# Antibody substitutions against a ribonuclease P protein

The target is the ribonuclease P protein component from Lentisphaerota: MDKSCSKIGKELLQYGDASKKINCFFRLKSEFDFVKNNSVKHVSKSMIILFADSEKEHLKIGIICGRKFCNKAVVRNRVRRIIKESFRLLWNNIKPAKLLIIPRRGAECLKTQDIQRELISTLKRMNLWKEEQTL

The starting antibody Fv, with heavy (HC) and light (LC) chains each numbered sequentially: VH: EVQLQQSGPELVKPGASVKMSCKASGYDFYYDYFHWVKQKPGQGLEWIGYIDEYDGETKYNEKFKGKATLTSDKSSSTAYMELSSLASEDSAVYYCARDEIEGVLHYWGQGTLVTVSA VL: NIMMTQSPSSLAVSAGEKVTMSCKSSQSLFDDDTFIDLLAWYQQKPGQSPKLLIYWASTRASGVPDRFTGSGSGTDFTLTISSVQAEDLAVYYCHQYEDGPTFGGGTKLEIK

The predicted pose of the binder on its target:
């Protein structure tokens, strides 16, 4: 039974072996606080990415998308979803890291494809992009 | 790095208007707000309002509605504030600032001194 | 409007001493969905523009020395300078940006 992050109805992304159950998203305040206080900030058009080195050998992310970004929960949930989907599609191309993603004004008008292109460009500038997946 | 360059000091008479500018440079993005902040000599900071660089949308502190008018020119990355019907209580340094994380004033201009005197 | 109260209004200490100053808001600034307090601290040295020190109550802005620590949550916040330097002479302002941004009255730090 495979319960990976890529399965329908789960918000967890699995990094590495698909048969392992790994929590790919921050859930705890302490996880958010660590990155908030130990990161380097990178700014792109539609998002801010806080990067901290990972002592574990996998990528883990959090999304900061609160009422200050938008008062409408439906919009916030959509933006979270398109960011999560973009990371899911790119997961094997991203080096191990702890990332906090903060959407900027205008992100609500974008689709997964738009976020994906911007994310690839930004991760390359951060030296977090794997140009070639292991075959 | 983002830099904000404000227009020079203004000496004006009561009842007049003044328009000051804030030019931003050193960034590739248009979605941040220009904020304006008042500081009377020896006093604290008071938020005036913001303008969205991209679409010109504004929000004002209720205290400054009718006093301050915010505009922008996206092509030159310049924000403007006009103060009308100047009185002695309008004498202050006026700062522009830009957020990056919404509401957090990451970058500040050097300030524009406005002196209202007869 | 959310009122921000800073204390003390001023203080004087010797270089190397620890300094703590308080900021209190009339409403909670904590967002349960994001685990963020919508509070920032600014430093304004004599004759200069304000400079961002801390945002999200505890996150240092780029280039801010480790001796500056923001703490607290909800309505009660603290800025601590663990070993005051001569260049820390300034007025320190807290700032809420939850709704209709407002600044505290400031705490003036003097070095004896």

All structures and binding outcomes here are computed predictions, not measurements.

## Design 1: LC F35Y

Problem: LC Phe35 lies in CDR-L1, with no assignable contacts because the starting antibody cannot be reliably placed on the target. Does the antibody bind better with F35Y?

Solution: No, predicted binding is about the same. LC Tyr35 rests against target Lys29 and Phe32 and makes a backbone hydrogen bond to target Lys36, but the added hydroxyl brings no evident advantage. The start remains the running best.

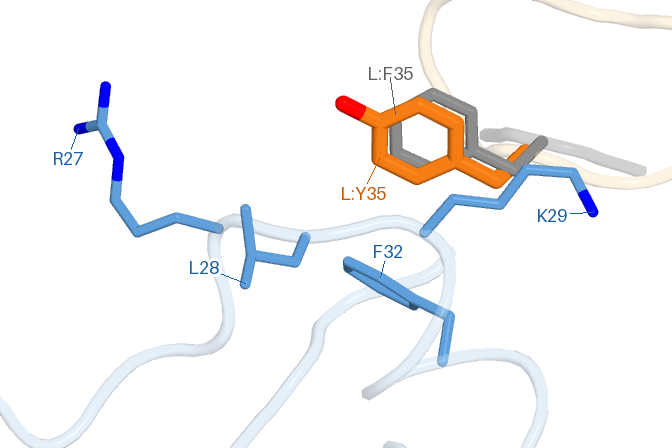
LC F35Y, with the old side chain gray, the new one orange, and target Arg27, Leu28, Lys29 and Phe32 blue. Here and below, any dashes link polar atoms that lie close in one sampled model; the text follows the consensus of the predictions, so the two can differ.

## Design 2: LC W56H

Problem: LC Trp56, in CDR-L2, likewise has no established partners. How does W56H affect recognition of the target?

Solution: Predicted recognition suffers, and tryptophan stays. The placement remains uncertain, so contacts cannot explain the loss, though histidine offers less hydrophobic surface.

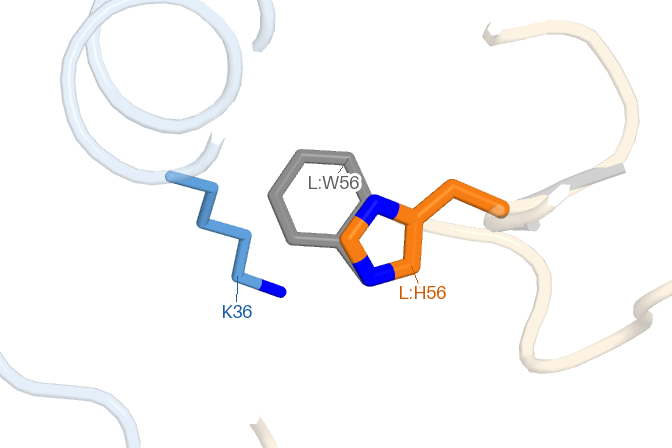
LC W56H near target Lys36, with the old binder superimposed on the new pose.

## Design 3: LC T34V

Problem: LC Thr34, in CDR-L1, also lacks defined contacts. How would you characterise the effect of T34V?

Solution: Very favourable: predicted binding improves greatly, and this becomes the running best. The antibody now docks credibly, with LC Val34 against target Ile64, Cys65 and Gly66. Valine keeps threonine's branched shape but replaces its hydroxyl with a methyl, which probably suits this largely nonpolar stretch.

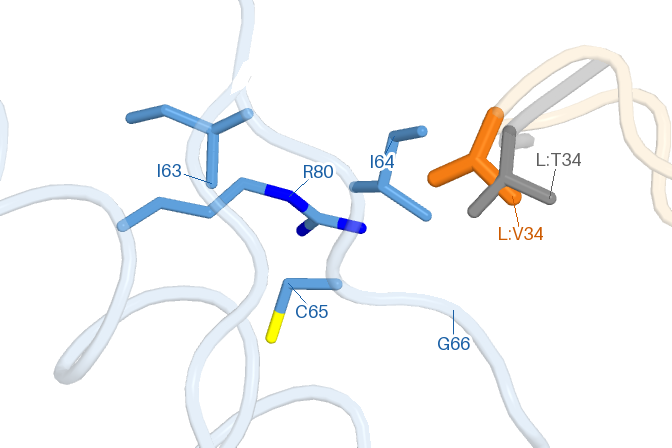
LC T34V beside target Ile63, Ile64, Cys65, Gly66 and Arg80.

## Design 4: LC V34F

Problem: LC Val34 touches target Ile64, Cys65 and Gly66, where a strand runs into a loop. What is the likely effect of V34F?

Solution: A large loss in predicted binding, so valine is kept. The model no longer settles on a trustworthy orientation. Phenylalanine is also hydrophobic, which suggests that its ring is too bulky for the site.

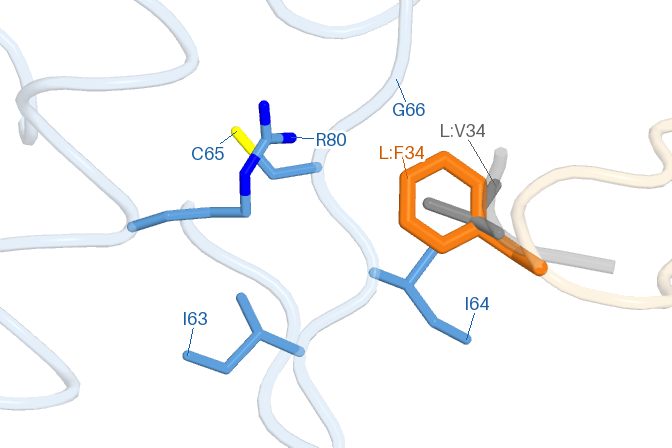
LC V34F beside target Ile63, Ile64, Cys65, Gly66 and Arg80.

## Design 5: HC E57A and LC L38Y

Problem: HC Glu57, in CDR-H2, has no consistent partner, while LC Leu38, in CDR-L1, leans on target Lys68. Do E57A and L38Y together strengthen binding?

Solution: Yes, modelled binding strengthens, and both join the running best. LC Tyr38 still touches target Lys68 and adds a hydrogen bond to its backbone, while LC Glu98 loses its backbone hydrogen bond to that lysine. HC Ala57 finds no lasting contact. The tyrosine's bond is a plausible cause, but neither substitution is tested alone.

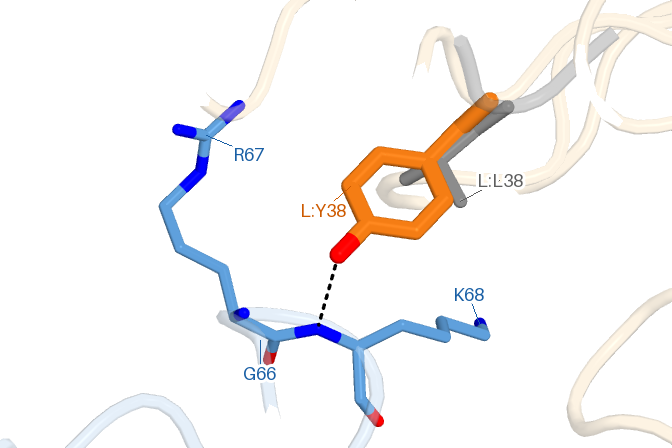
LC L38Y with target Gly66, Arg67 and Lys68.

## Design 6: HC Y30F

Problem: HC Tyr30, in CDR-H1, does not consistently reach the target. Does the antibody bind better with Y30F?

Solution: No, the prediction is about the same, and tyrosine remains. HC Phe30 meets target Lys45, and HC Tyr31 now meets target Arg105. Such contacts with flexible, charged side chains may be worth little.

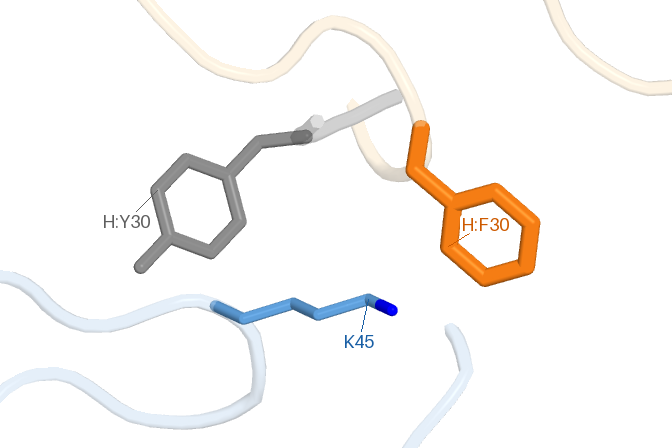
HC Y30F near target Lys45, with the old binder overlaid on the new pose.

## Design 7: HC D32S

Problem: HC Asp32, in CDR-H1, forms salt bridges with target Arg104 and Arg105. What does D32S do to recognition?

Solution: Predicted recognition looks essentially the same, so the running best stands. HC Ser32 only grazes the two arginines. The lost salt bridges may have contributed little overall, since pairing charges costs them favourable interactions with water.

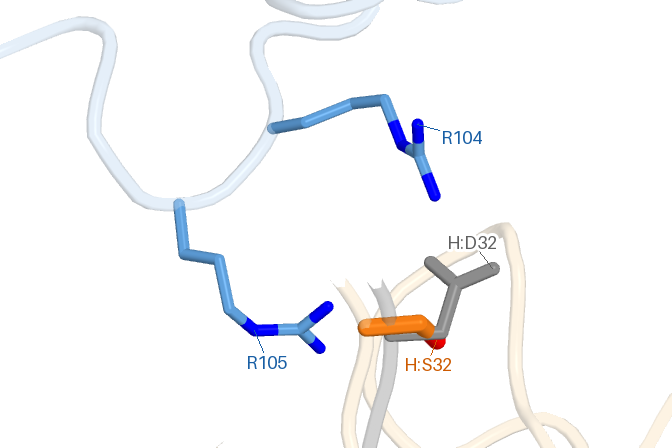
HC D32S with target Arg104 and Arg105.

## Design 8: LC V34Y and LC I36M

Problem: In CDR-L1, LC Val34 contacts target Ile64, Cys65 and Gly66, and LC Ile36 shares that Ile64. How would you characterise V34Y combined with I36M?

Solution: Very unfavourable: predicted binding falls sharply, and both are discarded. No dependable docking remains. Crowding by a ring at LC position 34 would agree with V34F, although the methionine may also contribute.

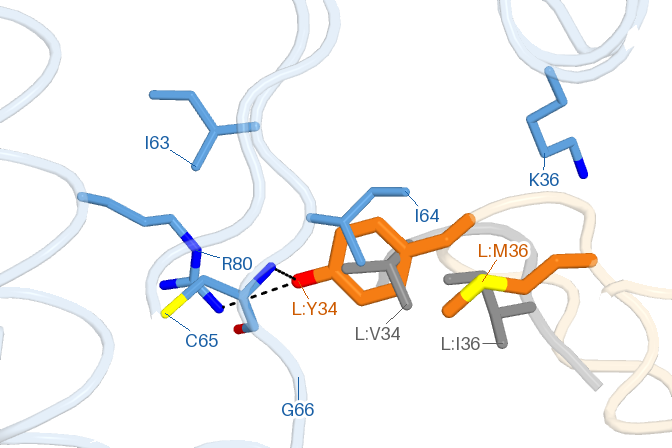
LC V34Y and I36M among target Lys36, Ile63, Ile64, Cys65, Gly66 and Arg80.

## Design 9: HC Y33D

Problem: HC Tyr33, in CDR-H1, lies against target Arg105. What is the likely effect of Y33D?

Solution: No real change in binding is predicted, and the substitution is not kept. HC Asp33 forms a salt bridge with target Arg105, and LC Glu98 regains its backbone hydrogen bond to target Lys68. These gains may merely offset the lost aromatic packing.

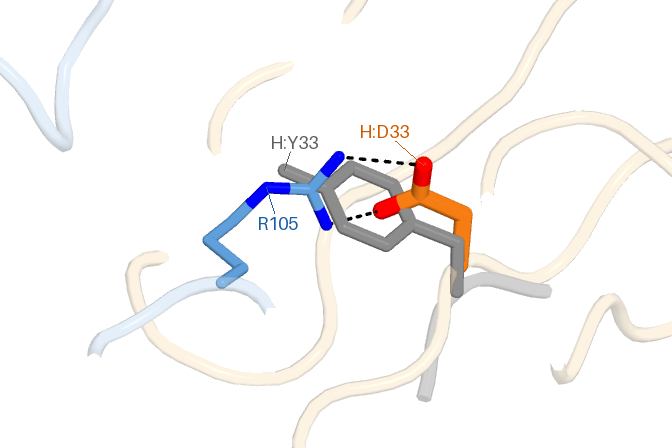
HC Y33D beside target Arg105.

## Design 10: LC F35Q

Problem: In the running best, LC Phe35 nestles against target Leu28, Lys29 and Phe32, with a backbone hydrogen bond to target Lys36. Does F35Q strengthen binding?

Solution: No, predicted binding gets weaker, and phenylalanine stays. LC Gln35 preserves the backbone bond but loses the packing. A flexible, polar amide seems a poor replacement for a ring on this mostly helical patch.

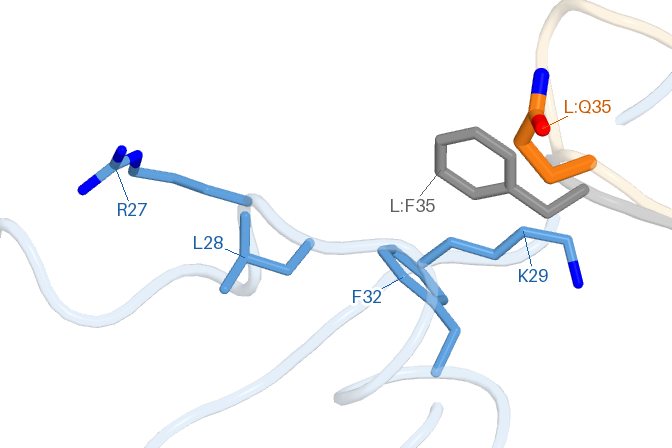
LC F35Q with target Arg27, Leu28, Lys29 and Phe32.

## Design 11: HC I101L and LC Y38T

Problem: HC Ile101, in CDR-H3, brushes target Ile48 and Ile102. LC Tyr38 touches target Lys68 and hydrogen-bonds to its backbone. Does the antibody bind better with I101L and Y38T?

Solution: No, it is predicted to bind worse, and neither is adopted. HC Leu101 sits more snugly on both isoleucines, and LC Glu98 recovers its backbone bond to target Lys68. LC Thr38 still touches that lysine but makes no hydrogen bond to it. Losing tyrosine's reach may outweigh the gains, though the two substitutions cannot be separated.

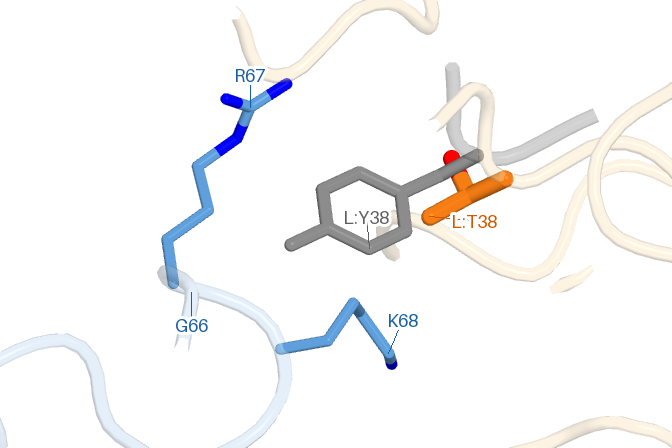
LC Y38T with target Gly66, Arg67 and Lys68.

## Design 12: LC F35T

Problem: LC Phe35 contacts target Leu28, Lys29 and Phe32 and has its backbone bond to target Lys36. How does F35T affect recognition?

Solution: Predicted recognition suffers greatly, and the running best stands. LC Thr35 only skims target Lys29 and Lys36, probably because it is too short to cover the ring's patch. New packing of HC Ile101 on target Ile102 and LC Thr59 on target Lys36 does not compensate.

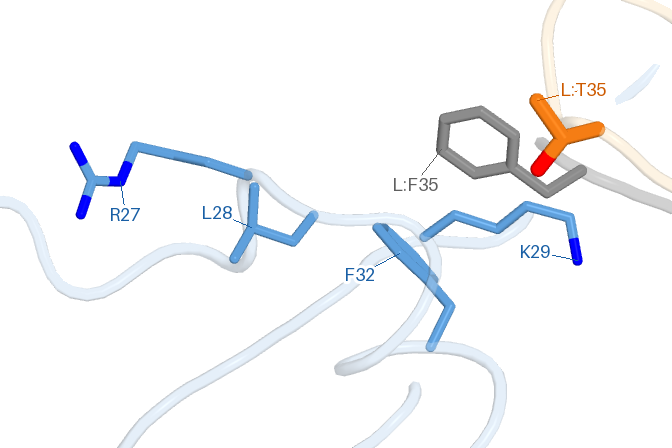
LC F35T with target Arg27, Leu28, Lys29 and Phe32.

## Design 13: HC Y30G and HC Y33N

Problem: HC Tyr30 has no regular partner, while HC Tyr33 rests on target Arg105. How would you characterise Y30G combined with Y33N?

Solution: Neutral: predicted binding is essentially unaltered, and neither is retained. HC Gly30 lightly touches target Lys45 and Arg104, and HC Asn33 holds no stable contact. HC Asp28 gains a salt bridge with target Arg104, and HC Tyr54 meets target Arg105, so neighbours may make up for the missing rings.

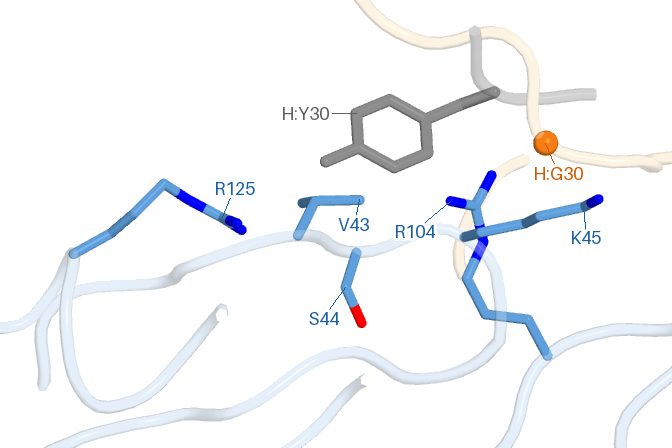
HC Y30G near target Val43, Ser44, Lys45, Arg104 and Arg125.

## Design 14: LC Y97R

Problem: LC Tyr97, in CDR-L3, makes a backbone hydrogen bond to target Lys68. What is the likely effect of Y97R?

Solution: A large loss in predicted binding, so tyrosine is kept. The antibody's position becomes uncertain, leaving no contacts to interpret. Repulsion from target Arg67 and Lys68 is plausible, as is a loss of the ring's support for the antibody's loops.

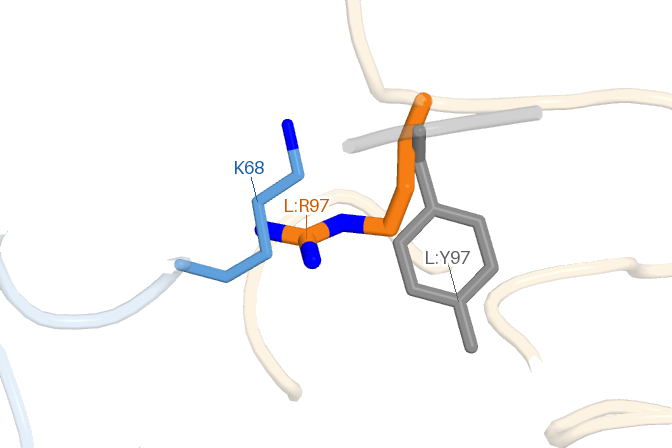
LC Y97R beside target Lys68.

## Design 15: HC Y33E

Problem: HC Tyr33 still lies against target Arg105. Does Y33E strengthen binding?

Solution: Yes, modelled binding strengthens, giving a new running best. HC Glu33 itself has no persistent contact, but HC Tyr54 now rests on target Arg105 and Gly106, and HC Glu100 gains a backbone hydrogen bond to target Arg104. The benefit may therefore be indirect. Charge alone seems insufficient, since aspartate brings no gain, and the contacts do not fully explain the difference.

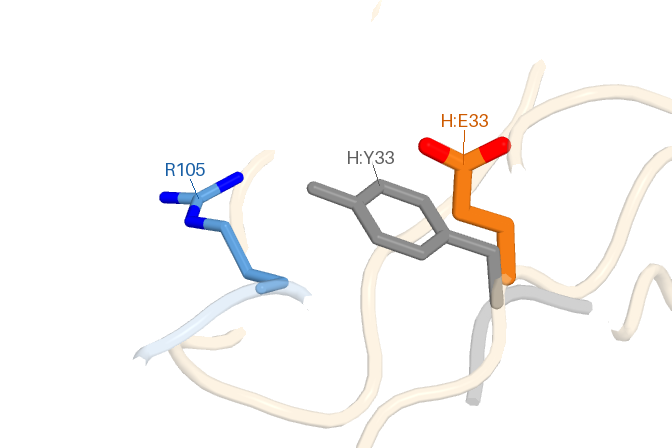
HC Y33E beside target Arg105.

## HC Y33E, HC E57A, LC T34V and LC L38Y together

The best design overall carries these four substitutions: VH: EVQLQQSGPELVKPGASVKMSCKASGYDFYYDEFHWVKQKPGQGLEWIGYIDEYDGATKYNEKFKGKATLTSDKSSSTAYMELSSLASEDSAVYYCARDEIEGVLHYWGQGTLVTVSA VL: NIMMTQSPSSLAVSAGEKVTMSCKSSQSLFDDDVFIDYLAWYQQKPGQSPKLLIYWASTRASGVPDRFTGSGSGTDFTLTISSVQAEDLAVYYCHQYEDGPTFGGGTKLEIK

Its predicted binding is far better than the start's, with moderate confidence in the modelled interface.

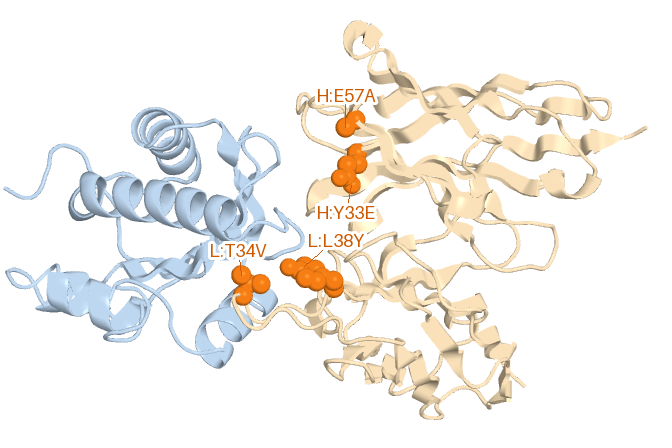
The final complex, with the target pale blue, the binder pale orange and the substituted side chains as orange spheres.

## What this target wants from a binder

The predictions favour a closely fitting CDR-L1. LC position 34 does best with small, nonpolar valine against target Ile64 to Gly66, and LC position 35 with an aromatic ring against target Lys29 and Phe32. LC Tyr38, bonded to the backbone of target Lys68, also looks useful, though its evidence comes only from paired substitutions. The models favour retaining LC Tyr97 and LC Trp56, the latter covering target Lys36, Leu50, Ile64 and Ile102 in the final complex.

Around this core, acidic residues meet the basic target: HC Asp52 and Asp55 pair with target Arg105, HC Glu100 with target Lys41, and LC Asp31 and Glu98 with target Arg67. These pairs are untested, and salt bridges at HC positions 32 and 33 make little predicted difference. CDR-H1 is tolerant, with glutamate preferred at HC position 33.

The predictions argue against bulky rings at LC position 34, glutamine or threonine at LC 35, histidine at LC 56 and arginine at LC 97.